The target is a phage DNA packaging protein from Lactobacillaceae, or possibly one domain of it.

Target sequence: MADETDELLDDLKLSLRIDGDDDDSLLNRLLSAARSNIVGKVGNNITGFYDHNDEFNWAVMLLASHWYINRSATDDVERYETPIALEDLTLSLKELYLVAERGVDDGQTDSGISI

Starting binder sequence: SAAMKILKKLLKELKYAETVKEVKEIFKKAIEEAKKMGVPEEKIEYYIEQYEKGERLYKGAPEDDPLALIMLKYQVQKFIKYLLKVEEAREQ

Every structure and binding effect described here is computed rather than measured.

Q: Imagine a binder that differs from the starting design only by Y58F, in helix 3, where the tyrosine rests against target A85. How would its predicted affinity compare?

A: It comes out higher, and this variant becomes the baseline, the design that further mutations build on. F58 still meets target A85, while binder L57 gains contact with target W58. This largely nonpolar patch probably suits a ring without a hydroxyl.

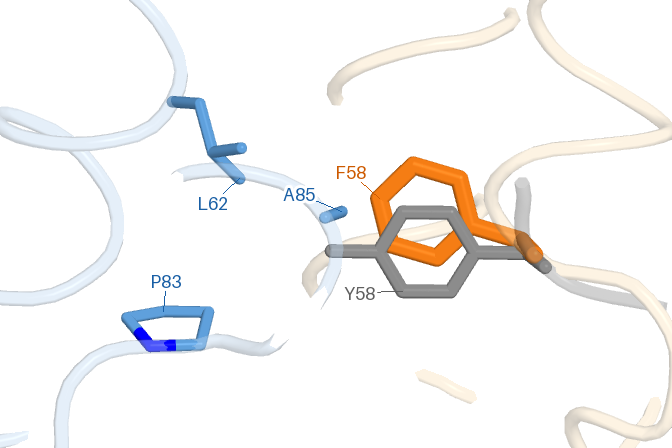
Y58F beside target L62, P83 and A85, with the old side chain gray, the new one orange and target residues blue. Throughout, dashed lines are the polar contacts of just the one model drawn; the text follows the consensus of the predictions, so the two can differ.

Q: Binder Q77, in helix 4, touches target D11 and L14 and hydrogen-bonds to S15 and the D11 backbone. What would you expect Q77L to do to binding, if anything?

A: Probably nothing: the prediction is about the same, and the baseline stays. Leucine loses the hydrogen bonds but still lies against target D11 and L14, suggesting that nonpolar contact can stand in for them.

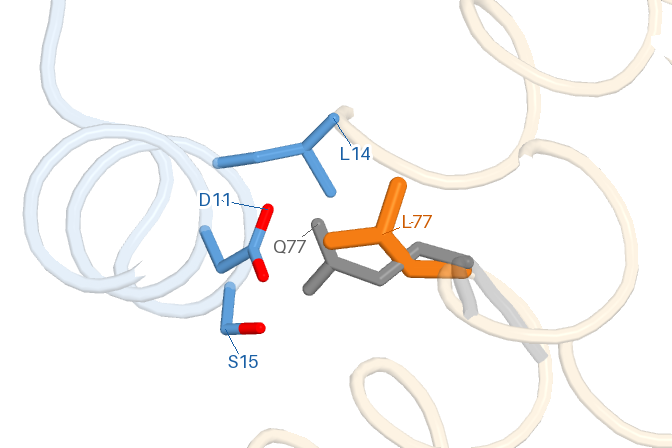
Q77L with target D11, L14 and S15.

Q: In helix 1, binder Y16 leans on target R17 and hydrogen-bonds to D19. Is Y16N predicted to be a gain-of-affinity mutation?

A: No, it reduces predicted affinity, so Y16 stays. Asparagine only grazes target R17 and loses the bond to D19, probably because it lacks the reach and broad surface of tyrosine.

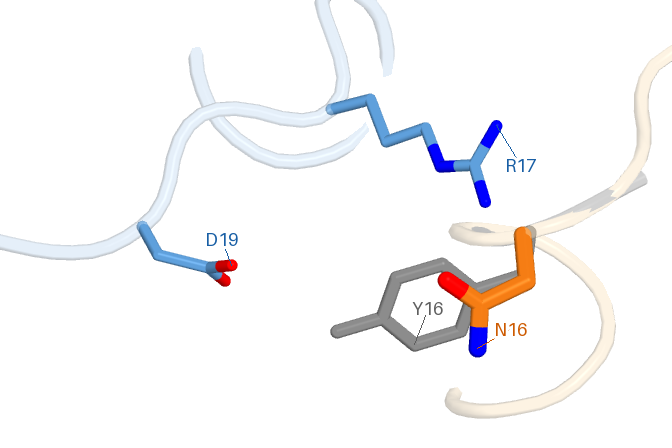
Y16N with target R17 and D19.

Q: Binder E18, in a loop, forms a salt bridge with target R17, binder F58 touches target A85, and binder K81, in helix 4, pairs with target D11. Can you tell me what E18R, F58Y and K81P together do to predicted affinity?

A: They lower it sharply and are discarded. No reliable bound arrangement emerges. Arginine may repel target R17, proline may disrupt helix 4, and F58Y reverses an earlier gain, but their shares cannot be separated.

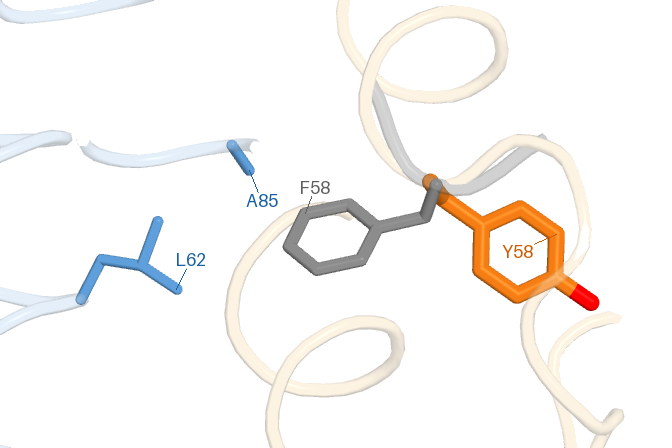
F58Y with target L62 and A85.

Q: Binder M71, in helix 4, nestles against target W58, M61 and L62, with a backbone hydrogen bond to W58. How is modelled binding affected by M71H?

A: Very negatively, so the baseline stands. The prediction cannot place the binder with confidence. A rigid, polar imidazole is probably a poor substitute for a flexible, greasy chain among these hydrophobic residues.

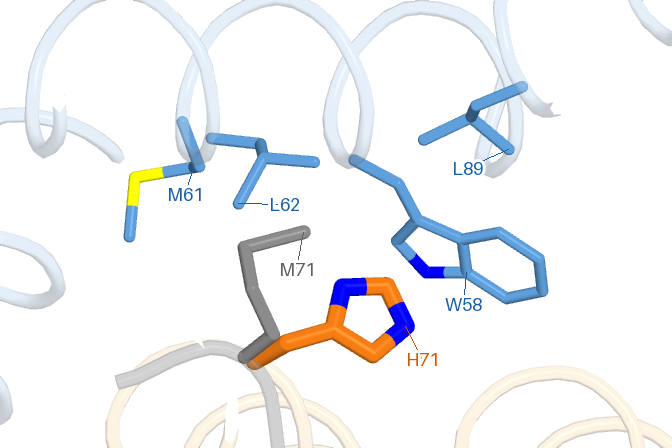
M71H with target W58, M61, L62 and L89.

Q: Binder L14, in helix 1, touches the target's own L14. Binder Y16 meets target R17 and D19, and binder M71 meets target W58, M61 and L62. Would you keep a variant with L14M, Y16F and M71L, or drop it?

A: Drop it; predicted binding suffers badly. M14 finds no steady contact, F16 loses the bond to target D19, and L71 retains packing against target W58 and L62. Binder K15 also loses hold of target R17 and I18, so helix 1 may be loosening, though no single mutation can be blamed.

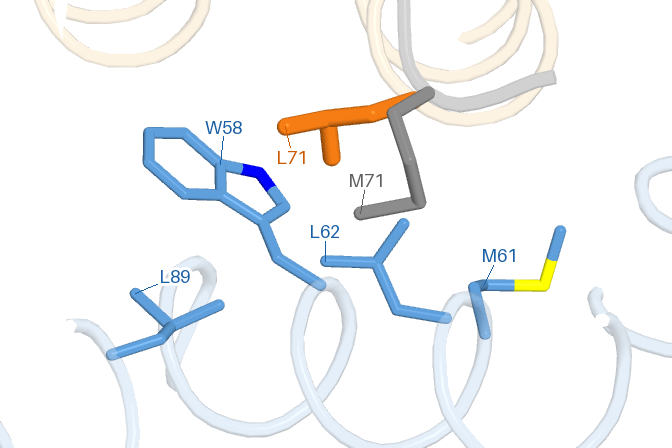
M71L with target W58, M61, L62 and L89.

Q: In helix 4, binder I70 sits against target S15, L16, S65 and I69, with a backbone hydrogen bond to S15. Imagine the baseline altered only by I70V. How would its affinity be expected to compare?

A: Predicted affinity is higher, and I70V joins Y58F in the baseline. Valine gives up target I69 and keeps the other contacts. The smaller side chain may fit more comfortably, but the contacts alone do not explain the gain.

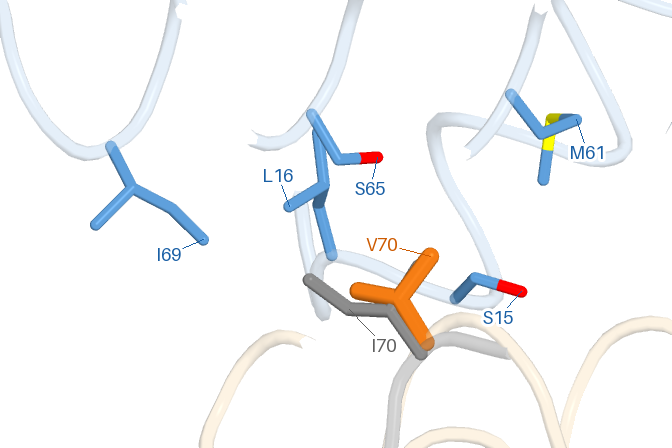
I70V with target S15, L16, S65 and I69.

Q: Binder K53, in helix 3, forms a salt bridge with target E55 and lies along W58. What effect, if any, would you expect K53D to have on binding?

A: It is predicted to weaken it, so lysine stays. Aspartate loses the salt bridge and scarcely reaches target W58. The likely trouble is both its shortness and its negative charge near target E55.

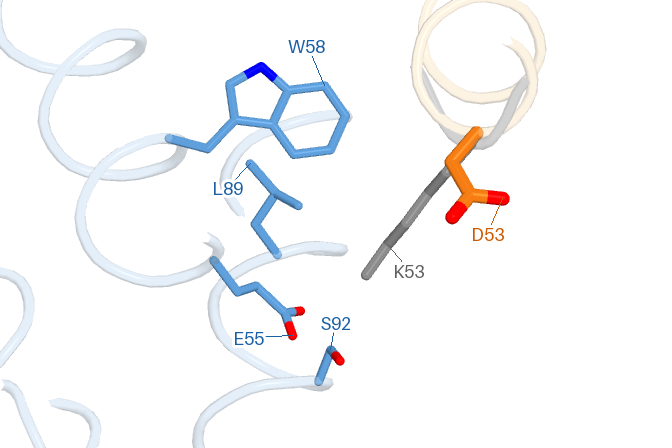
K53D with target E55 and W58.

Q: Binder Y16 engages target R17 and D19. In helix 4, binder L67 contacts target L62, S65, H66, I69 and P83, and binder Q75 touches target W58. Do Y16N, L67S and Q75D bring a predicted gain in affinity?

A: No, they bring a large predicted loss and are set aside. N16 hydrogen-bonds to target R17 and D75 to target W58, but S67 keeps only target P83. The new polar bonds plausibly fail to repay the lost packing.

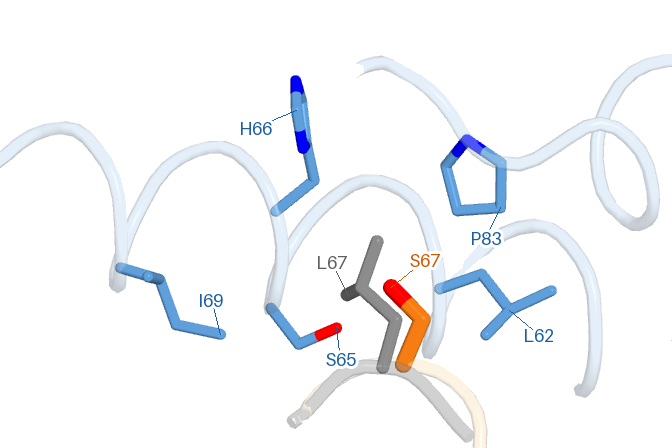
L67S with target L62, S65, H66, I69 and P83.

Q: Return to binder Q77, which touches target D11 and L14 and hydrogen-bonds to S15 and the D11 backbone. What does Q77R do to computed affinity?

A: It lowers it greatly in the prediction, and glutamine stays. Arginine gains a salt bridge with target D11, yet binder L11 and L14 lose target L14, and binder Y16 no longer leans on target R17. Since leucine is tolerated here, the long, charged side chain may be disturbing the seating of helix 1.

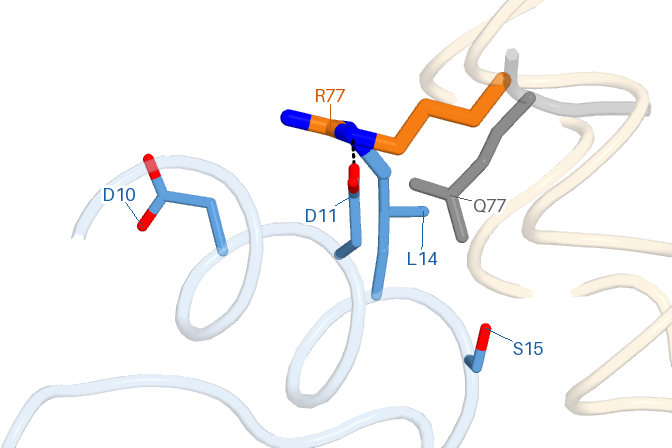
Q77R with target D10, D11, L14 and S15.

Q: Binder Y16 meets target R17 and D19, binder L67 covers the patch around target L62 and H66, and binder Q77 meets target D11, L14 and S15. How is predicted binding affected by Y16R, L67A and Q77P?

A: Severely for the worse, with no trustworthy model of the complex, so none is kept. Each is suspect: arginine brings like charge toward target R17, alanine removes hydrophobic bulk, and proline interrupts a helix's backbone hydrogen bonding.

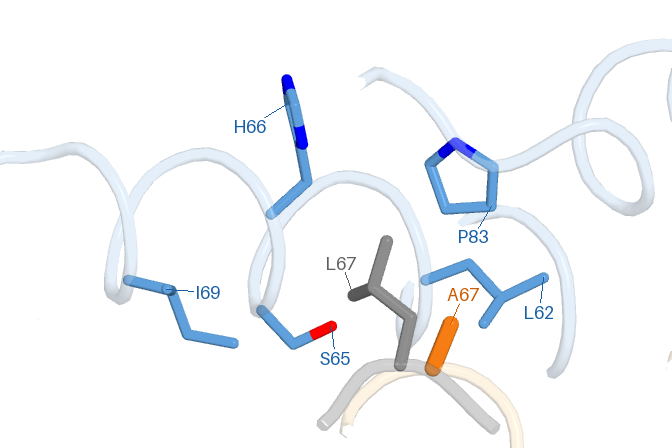
L67A with target L62, S65, H66, I69 and P83.

Q: Binder L14 and K15 both touch target L14, and the lysine also engages target R17, the I18 backbone and the charge of D19. Binder Y74, in helix 4, spans target D11, W58 and M61. Would you keep or drop L14Q, K15R and Y74D?

A: Drop them; predicted binding is far poorer, and the binder's placement becomes uncertain. Trading a large aromatic ring for a carboxylate near acidic target D11 is a plausible cause, although the helix 1 mutations may contribute.

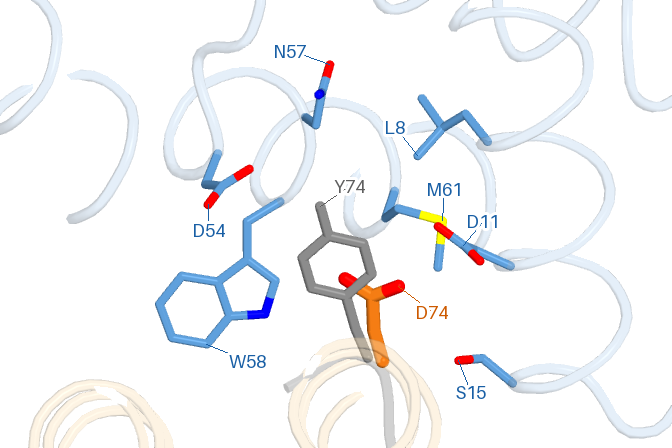
Y74D, overlaid on the baseline's pose, with target D11, W58 and M61.

Q: Binder L14 touches target L14, binder P66 in helix 4 just brushes target I69, and binder M71 sits against target W58 and L62. Imagine L14Y, P66I and M71Y together. How would predicted affinity compare with the baseline?

A: It is computed to be much lower, so the baseline holds. The binder shifts: I66 settles against target I69, Y14 has no stable partner, and Y71 leaves target W58 and L62 for A85. As with histidine, a polar ring may fit position 71 poorly, though this trial does not isolate it.

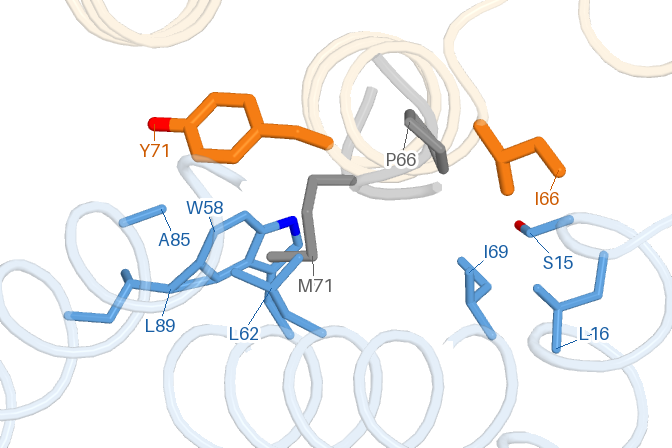
M71Y and P66I with target W58, L62, I69 and A85.

Q: Consider again binder Y16 by target R17 and D19, binder L67 by target L62 and H66, and binder Q77 by target D11, L14 and S15. What would you expect from Y16N, L67Y and Q77V?

A: Probably no change: predicted binding is comparable, and the baseline remains. Y67 keeps most of leucine's contacts and hydrogen-bonds to target H66, N16 hydrogen-bonds to target R17, and V77 touches target D11 and L14. Because Y16N alone is unfavorable in an earlier baseline, its companions may be compensating.

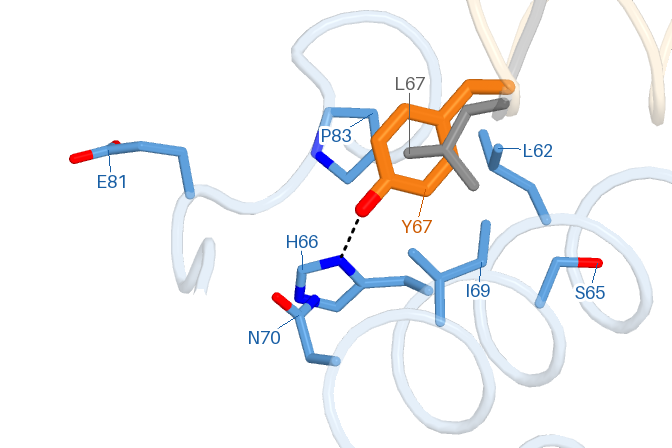
L67Y with target L62, H66, I69 and P83.

Q: Binder Y16 contacts target R17 and D19, binder P66 grazes target I69, and binder K73, in helix 4, rests on target S15. Are Y16F, P66A and K73F a gain-of-affinity combination?

A: No, predicted affinity falls steeply, and they are left behind. A66 meets target I69 and F73 reaches target L14 as well as S15, but F16 has no lasting contact, and binder L11 and L14 lose target L14. The missing hydroxyl, crowding by F73, or both may unseat helix 1.

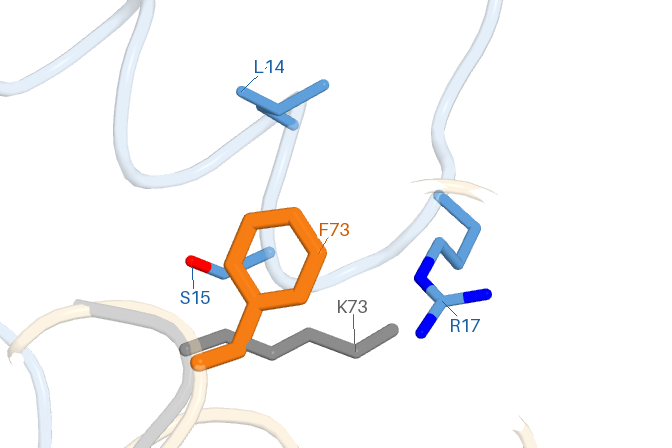
K73F with target L14, S15 and R17.

Q: Along helix 4, binder M71 contacts target W58 and L62, binder Q75 touches target W58, and binder Q77 meets target D11, L14 and S15. Can you tell me what M71L, Q75I and Q77L do to predicted affinity?

A: They raise it, and all three enter the baseline. The new side chains keep the same packing partners, though the hydrogen bonds at 71 and 77 disappear. In helix 3, binder Y46 gains a hydrogen bond to target D54, while binder Q50 and F58 reach target W58 and L62, respectively. A more hydrophobic face probably seats better here. Q77L alone is about neutral in an earlier baseline, but the credit cannot be assigned to any one mutation.

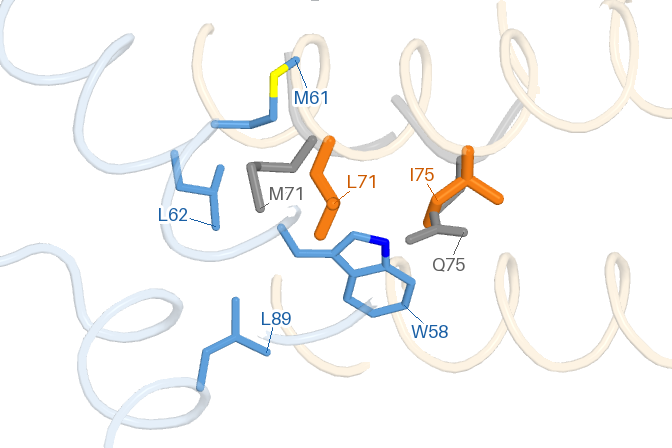
M71L and Q75I with target W58, M61, L62 and L89.

The best design overall carries Y58F, I70V, M71L, Q75I and Q77L. It is predicted to bind far better than the starting design, with a confidently modelled interface.

Final binder sequence: SAAMKILKKLLKELKYAETVKEVKEIFKKAIEEAKKMGVPEEKIEYYIEQYEKGERLFKGAPEDDPLALVLLKYIVLKFIKYLLKVEEAREQ

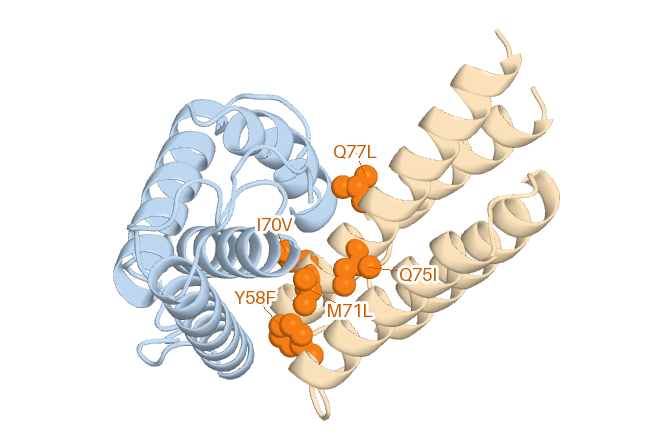
The final complex, with the target pale blue, the binder pale orange and the side chains that differ from the start as orange spheres.

The predictions favor a hydrophobic center built around target W58, M61 and L62. The binder supplies it with aliphatic L57, L71 and I75 and aromatic F58 and Y74. Beside these, binder position 67 appears to need bulk, such as leucine or perhaps tyrosine, while position 70 prefers valine to isoleucine. Position 77 accepts glutamine or leucine, so its hydrogen bonds seem dispensable.

Around that center, the favored designs match the target's charges: binder K15 with target D19, binder E18 with target R17, binder K53 with target E55, and binder K78 and K81 with target D11. They also keep helix 1 seated, with binder L14 against target L14 and binder Y16 reaching target R17 and D19.

Taken singly, the binder residues that the predictions disfavor are asparagine at 16, aspartate at 53, histidine at 71 and arginine at 77. Less directly, the combined mutations argue against new prolines within helix 4, small residues at 67 or 74, and removing the hydroxyl of Y16. A new salt bridge or hydrogen bond is not expected to help if it costs the packing around it.